User: The target is a Dabb family protein from Hyphomicrobiales.

Target sequence: MIRHCVWVKFRSDVGSDERASIYADLAALKDRVPGLERASFGANVSPEGLGQGFADGFTMDFADAGARDAYLVHSDHQAAGARLVAAAEGGLAGILVFDIEV

Starting minibinder: QMSLREELEARGLSPEERREEARDVLAWFGRQARVFERAMERPPSEEVYRNYEDFLERVEEFRELEEEA

In silico complex, binder last:
């Protein structure tokens, strides 16, 4: 199983309703990508102060690398990803991504 | 069904703000191109090919937004 982790620094002018709307677009991919098994979204609630400005994000669990790759190329992911990047402070500088095998 | 231009205009962005957002999205599309390069190294499925066609169209839309400003 692949856990795809995405952390974002939203621009200060991006309110909670817009953040939720972007997350809804991403969550809809669970019904469209075979093997996308779970999607979880939220704010960074860690009390340690080690977030480095990344206050929001999400994880997605994929059955395997094939399902993760299908998600990455999906047209609806392209649209949702464009919204996310446009909402990020500094564009790609406001997005941190890594995948772990679980 | 709104075009990306129509979505940005509905948000009230200035031409300069639209250009900056387009530049940021295009930088991400540069990363996405690497993902497609890998997916296209073997005969792609019809679905992968259709996703690639959509990707090329989105790249062109954002290039046009960047150039208008």

All structures and binding changes here are computed predictions, not measurements.

In the binder, Trp28 lies against target His77, Gln78, Gly81, Ala82, Val85 and Leu92. Gln32 hydrogen-bonds to target Leu72's backbone, and Arg58 to target Ser75 and Gln78. Is W28F/Q32R/R58M better, worse or the same?

Advisor: Far worse, by prediction. Arg32 keeps the backbone bond, but Phe28 misses target His77 and Gln78, and Met58 replaces hydrogen bonds with packing. The smaller ring may cover too little surface, though no substitution is isolated.

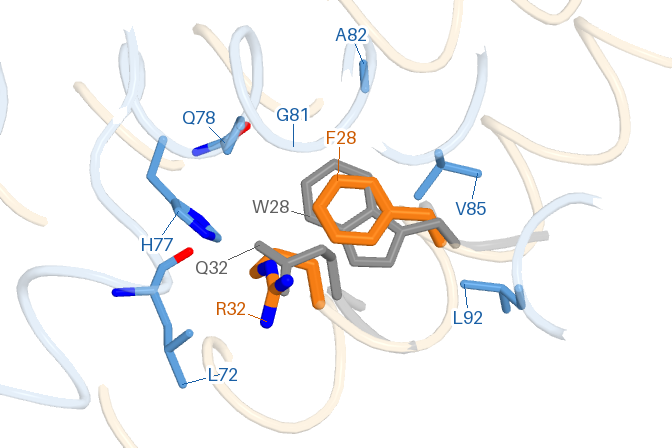
W28F and Q32R near target Leu72, His77 and Gln78, with old side chains gray, new ones orange and target residues blue. Dashes in these pictures mark polar contacts in a single prediction; some don't hold up in repeat predictions, and the text doesn't count them.

User: Binder Glu21 pairs with target Arg11 and touches Ala86, Ala27 grazes target Leu92, and Arg58 bonds to target Ser75 and Gln78. Is E21D/A27I/R58I deleterious?

Advisor: Yes, it is predicted to be. Asp21 keeps the salt bridge but leaves target Ala86, Ile27 still only grazes, and Ile58 rests on target Ala79 alone. Backbone hydrogen bonds disappear elsewhere too. The shorter reach at 21 and 58 may contribute.

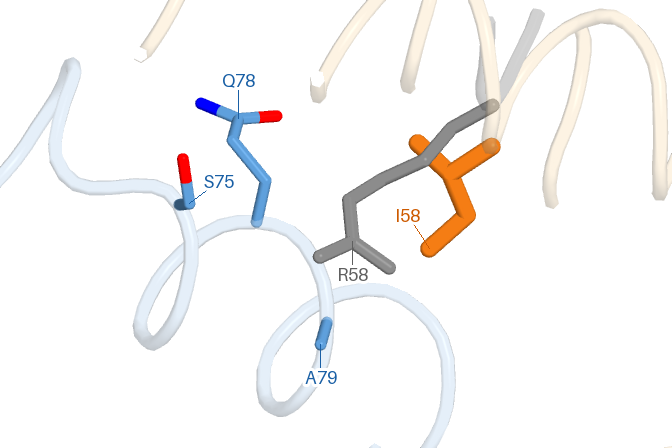
R58I beside target Ser75, Gln78 and Ala79.

User: Binder Ala27 grazes target Leu92, Phe36 covers target Val73, and Arg38 pairs with target Asp69 near Arg68. What would you expect from A27S/F36M/R38L?

Advisor: Expect weaker binding, likely. Ser27 and Met36 keep similar contacts, but Leu38 finds no steady partner. Losing the salt bridge plausibly outweighs any relief from repulsion by target Arg68.

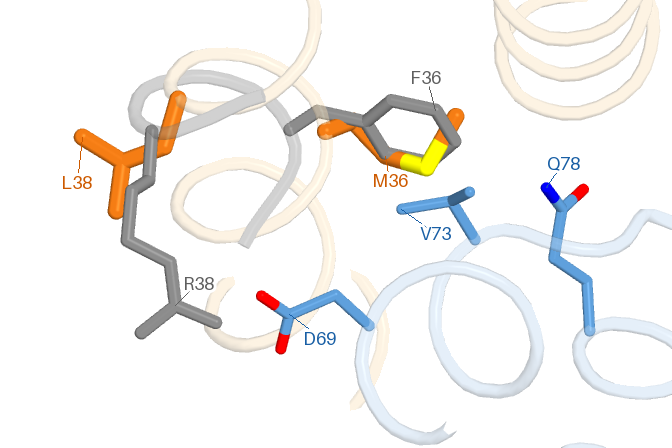
F36M and R38L with target Asp69, Val73 and Gln78.

User: Binder Arg11 sits near the target's own Arg11, Phe29 brushes target Gln78 and Ala82, and Val35 meets target Leu72. Does R11N/F29N/V35L reduce the hold?

Advisor: Yes, the predicted hold is greatly reduced. The variant cannot be placed reliably on the target, so contacts offer no explanation.

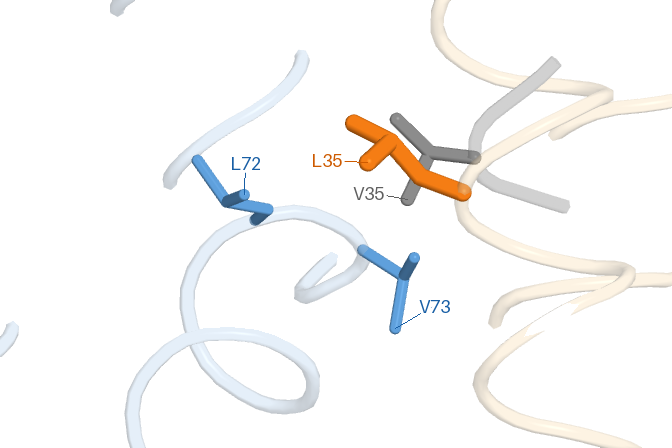
V35L with target Leu72 and Val73.

User: Binder Val35 meets target Leu72, Glu47 skims target His74, and Phe55 engages target Gln78 through packing and a backbone hydrogen bond. Characterise the outcome of V35I/E47R/F55V.

Advisor: Severely impaired binding is predicted, with no dependable bound arrangement. Valine is smaller than phenylalanine and suits helices poorly, but blaming it is conjecture.

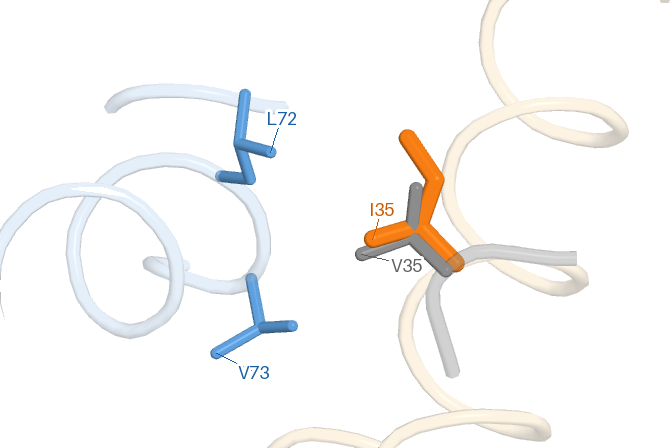
V35I, overlaid on the earlier design's pose, with target Leu72 and Val73.

User: Binder Ala27 grazes target Leu92, Gln32 bonds to target Leu72, and Phe55 leans on target Gln78. How does A27I/Q32F/F55V compare with the incumbent, still the starting design?

Advisor: Far worse in the prediction, again with uncertain placement. Sharing F55V with the previous variant makes that substitution suspect, although Phe32 also cannot supply glutamine's hydrogen bond.

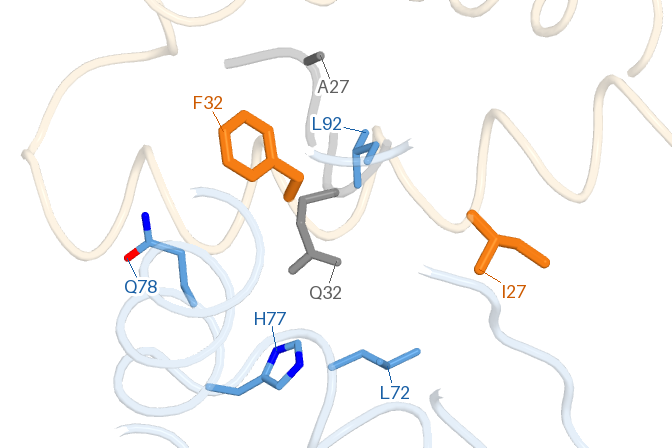
Q32F and A27I with target Leu72, His77, Gln78 and Leu92.

User: Binder Arg11 faces target Arg11, Gln32 bonds to target Leu72, and Glu47 skims target His74. Is R11E/Q32T/E47H deleterious?

Advisor: Yes, deleterious as modelled. Glu11 lands near target Glu18, apparently exchanging one repulsion for another. His47 remains marginal, and Thr32 is probably too short for the backbone bond.

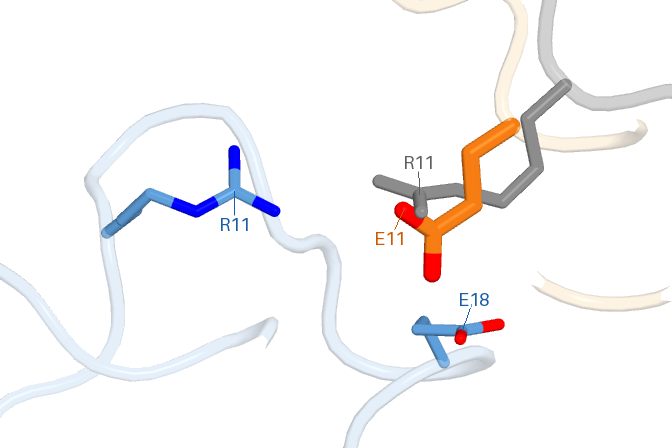
R11E with target Arg11 and Glu18.

User: Binder Glu7 and Leu8 have no steady contacts, while Glu21 pairs with target Arg11 and touches Ala86. What would you expect from E7D/L8F/E21R?

Advisor: Expect stronger binding, probably, making this the incumbent. Arg21 lies against target Arg11 and Ala86 and hydrogen-bonds to the latter's backbone, while Phe8 brushes that alanine. These gains may outweigh the like charges now neighbouring each other: Arg21 by target Arg11, and Asp7 by target Glu18.

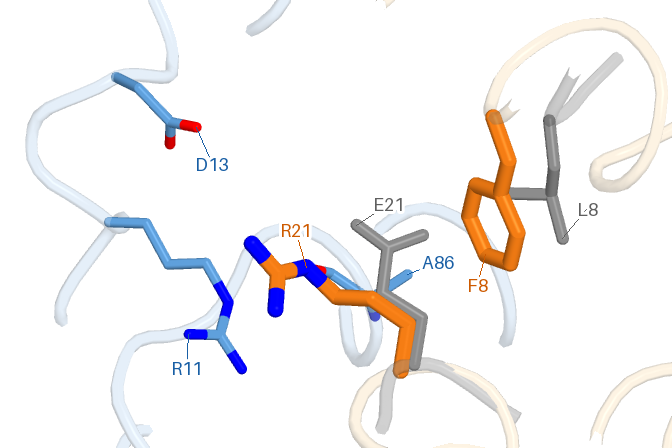
E21R and L8F with target Arg11, Asp13 and Ala86.

User: Binder Leu4 now touches target Ala82 and Arg83, Glu20 skims target Arg11, and Phe36 covers target Val73. Does L4M/E20M/F36M loosen the hold?

Advisor: No, the predicted hold is about the same, and the incumbent stays. Met4 keeps target Arg83, Met36 keeps target Val73, and Met20 has no lasting partner. Binder Phe29 takes over contact with target Ala82, perhaps offsetting small losses.

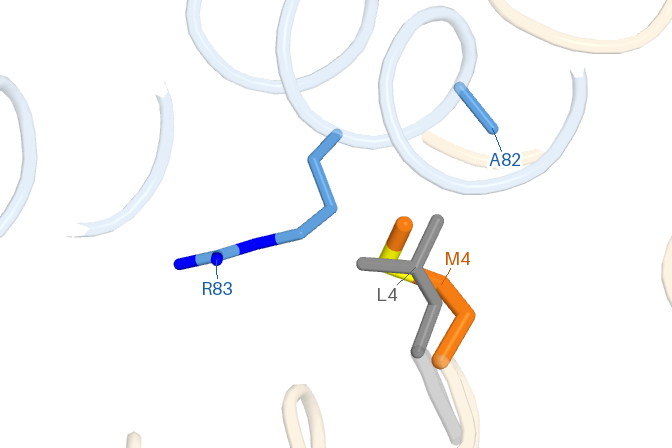
L4M with target Ala82 and Arg83.

User: Binder Met2 and Ala10 lack steady contacts, while Arg58 bonds to target Ser75 and Gln78 and touches Ala79. Characterise the outcome of M2L/A10K/R58M.

Advisor: Improved binding is predicted, and all three substitutions carry forward. Leu2 and Lys10 stay off the interface, Met58 lies along target Gln78 and Ala79, and binder Asp7 gains a salt bridge to target Arg83. Packing apparently can suffice at 58, suggesting that the first variant suffered from its other substitutions, albeit in a different background.

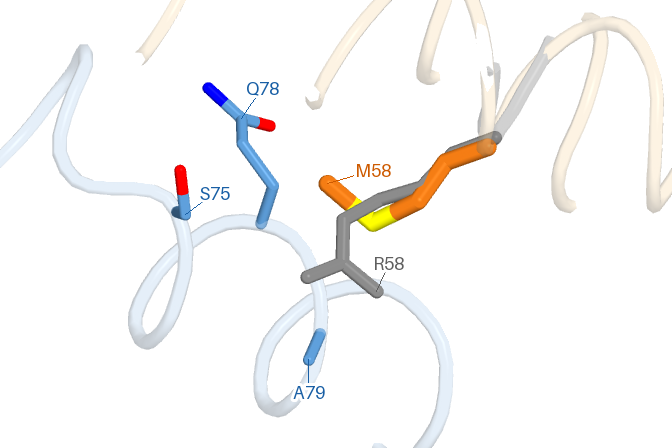
R58M with target Ser75, Gln78 and Ala79.

User: Binder Asp7 pairs with target Arg83, Phe36 covers target Val73, and Asn51 hydrogen-bonds to target Val73 and Ser75. Is D7R/F36Y/N51R better, worse or the same?

Advisor: Far worse, as computed. Tyr36 bonds to target Val73's backbone and Arg51 to target His74, but asparagine's bonds are gone and Arg7 confronts target Arg83. Turning attraction into repulsion is a likely contributor.

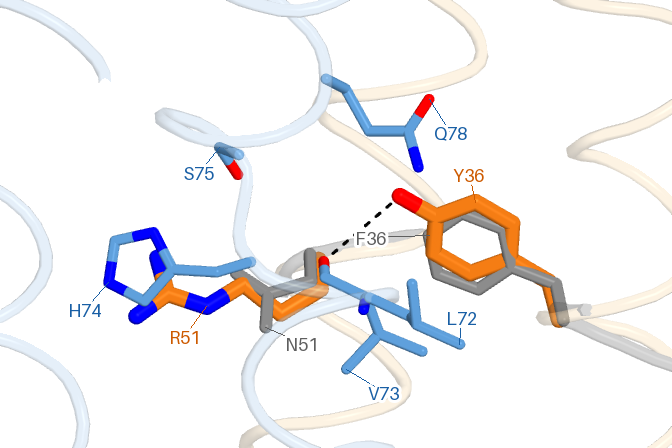
N51R and F36Y with target Val73, His74, Ser75 and Gln78.

User: Binder Phe8 rests on target Ala86, Phe36 covers target Val73, and Glu47 skims target His74. Is F8I/F36M/E47L deleterious?

Advisor: Yes, according to the prediction. Met36 keeps its contact, but Ile8 and Leu47 engage nothing steadily, and binder Arg11 loses its backbone bond to target Ala86. Since F36M also appears in a neutral variant, losing the ring at 8 seems the likelier cause.

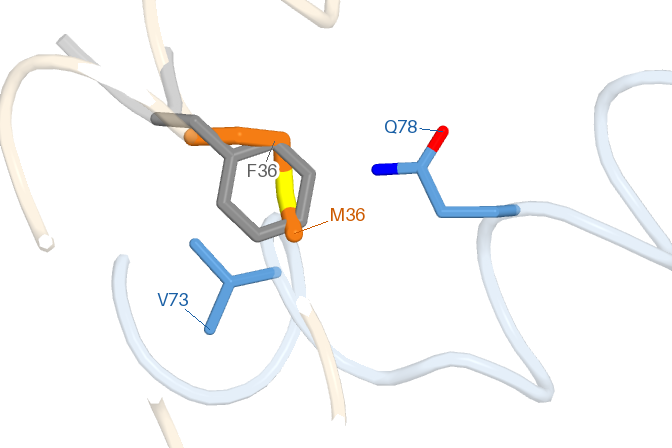
F36M with target Val73 and Gln78.

User: Binder Asp24 pairs with target Arg11 and touches Gly91, Phe29 brushes target Gln78 and Ala82, and Arg38 pairs with target Asp69. What would you expect from D24F/F29H/R38N?

Advisor: Expect much weaker binding. Phe24 settles on target Gly90 and Gly91, while His29 and Asn38 lack steady partners. Both salt bridges vanish, as does binder Asp7's, and the added packing probably cannot compensate.

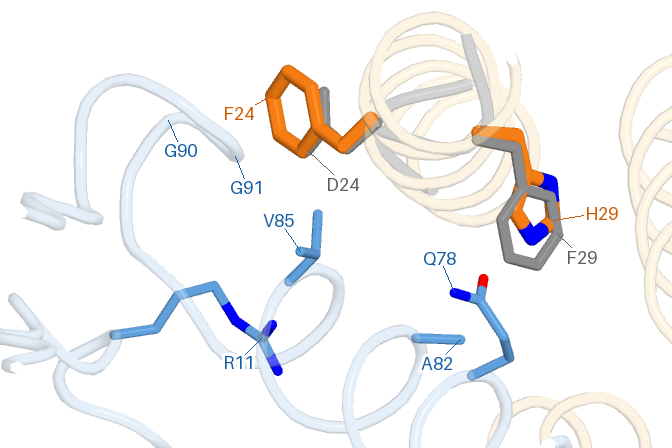
D24F and F29H with target Arg11, Ala82, Gly90 and Gly91.

User: Binder Glu20 skims target Arg11, Arg21 touches it and bonds to target Ala86's backbone, and Phe36 covers target Val73. Does E20S/R21K/F36W reduce the hold?

Advisor: Yes, the modelled hold is reduced. Ser20 loses touch, Trp36 stays on target Val73, and Lys21 retains the packing without the hydrogen bond. This hints that arginine's bonding head matters beyond its charge.

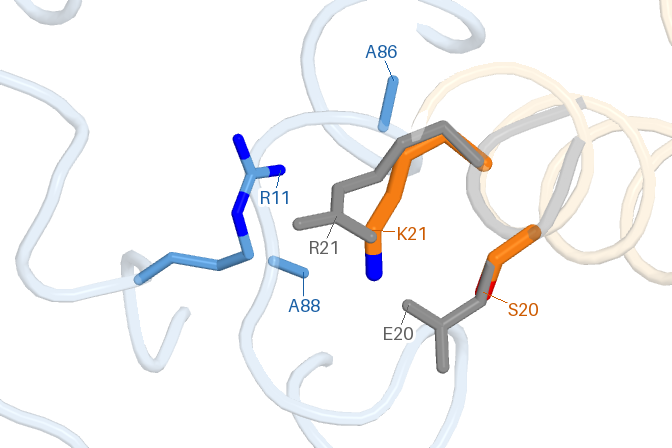
R21K and E20S with target Arg11, Ala86 and Ala88.

User: Binder Asp7 pairs with target Arg83 beside Glu18, Glu20 skims target Arg11, and Phe55 leans on target Gln78. Characterise the outcome of D7N/E20D/F55L.

Advisor: Predicted binding is greatly impaired. Asn7 hydrogen-bonds to target Glu18 but forfeits the salt bridge, Asp20 has no steady contact, and Leu55 scarcely reaches target Gln78. Lost charge pairing and lost aromatic packing may both matter.

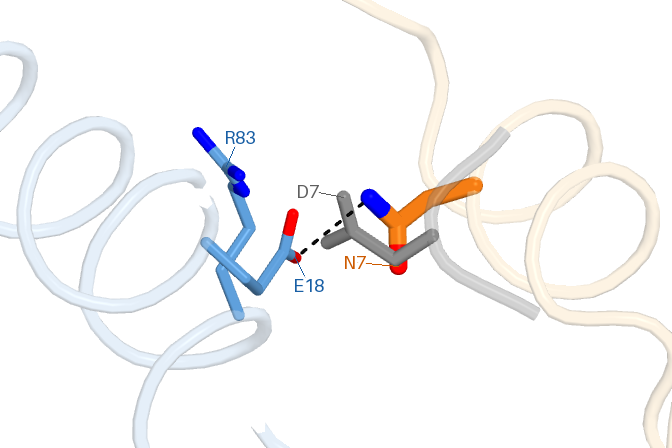
D7N with target Glu18 and Arg83.

User: Binder Asp7 pairs with target Arg83, and Met58 lies along target Gln78 and Ala79. Binder Arg11 forms salt bridges with target Asp13 and Glu18 and bonds to Ala86's backbone. Is D7R/R11A/M58Q better, worse or the same?

Advisor: Worse, by prediction. Arg7 meets the like-charged target Arg83, Ala11 loses the whole polar network, and Gln58 makes only glancing contact. Any of these could contribute.

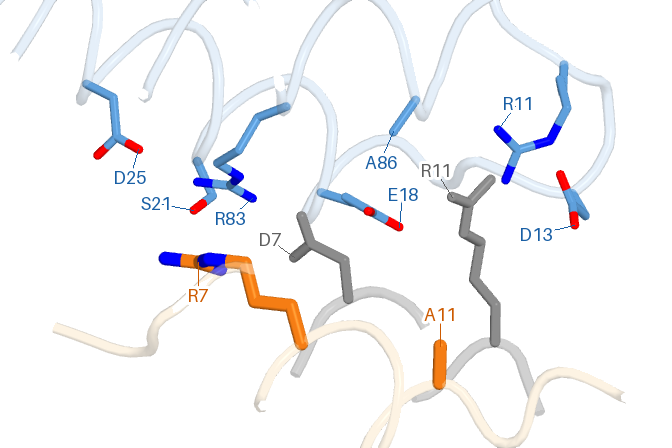
R11A and D7R with target Asp13, Glu18, Arg83 and Ala86.

User: Which design is best overall, and what does this target want?

Advisor: The incumbent, carrying E7D/L8F/E21R and M2L/A10K/R58M, is predicted to bind far better than the start, with a confidently modelled interface.

Final sequence: QLSLREDFEKRGLSPEERRERARDVLAWFGRQARVFERAMERPPSEEVYRNYEDFLEMVEEFRELEEEA

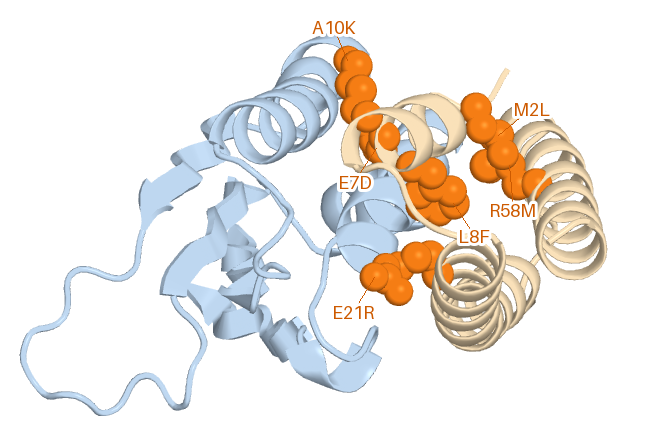
The final complex, with the target pale blue, the binder pale orange and side chains that differ from the start as orange spheres.

The predictions favor a nonpolar centre: a large aromatic at binder position 28, with Val25 on target Ala82, Val85 and Ala86. Alongside, binder Val35 and Phe36 cover target Leu72 and Val73, Phe55 and Met58 cover target Gln78, and Phe8 meets target Ala86.

Around that centre they favor matched charges: binder Asp7 with target Arg83, binder Arg11 with target Asp13 and Glu18, binder Asp24 with target Arg11, and binder Arg38 with target Asp69. Binder Arg21, Gln32 and Asn51 supply hydrogen bonds to the target backbone.

Because substitutions come in groups, each preference is an inference. The predictions argue against shrinking the binder's aromatics at 8, 28 and 55, replacing Gln32, placing a positive charge at 7, or removing the salt bridges.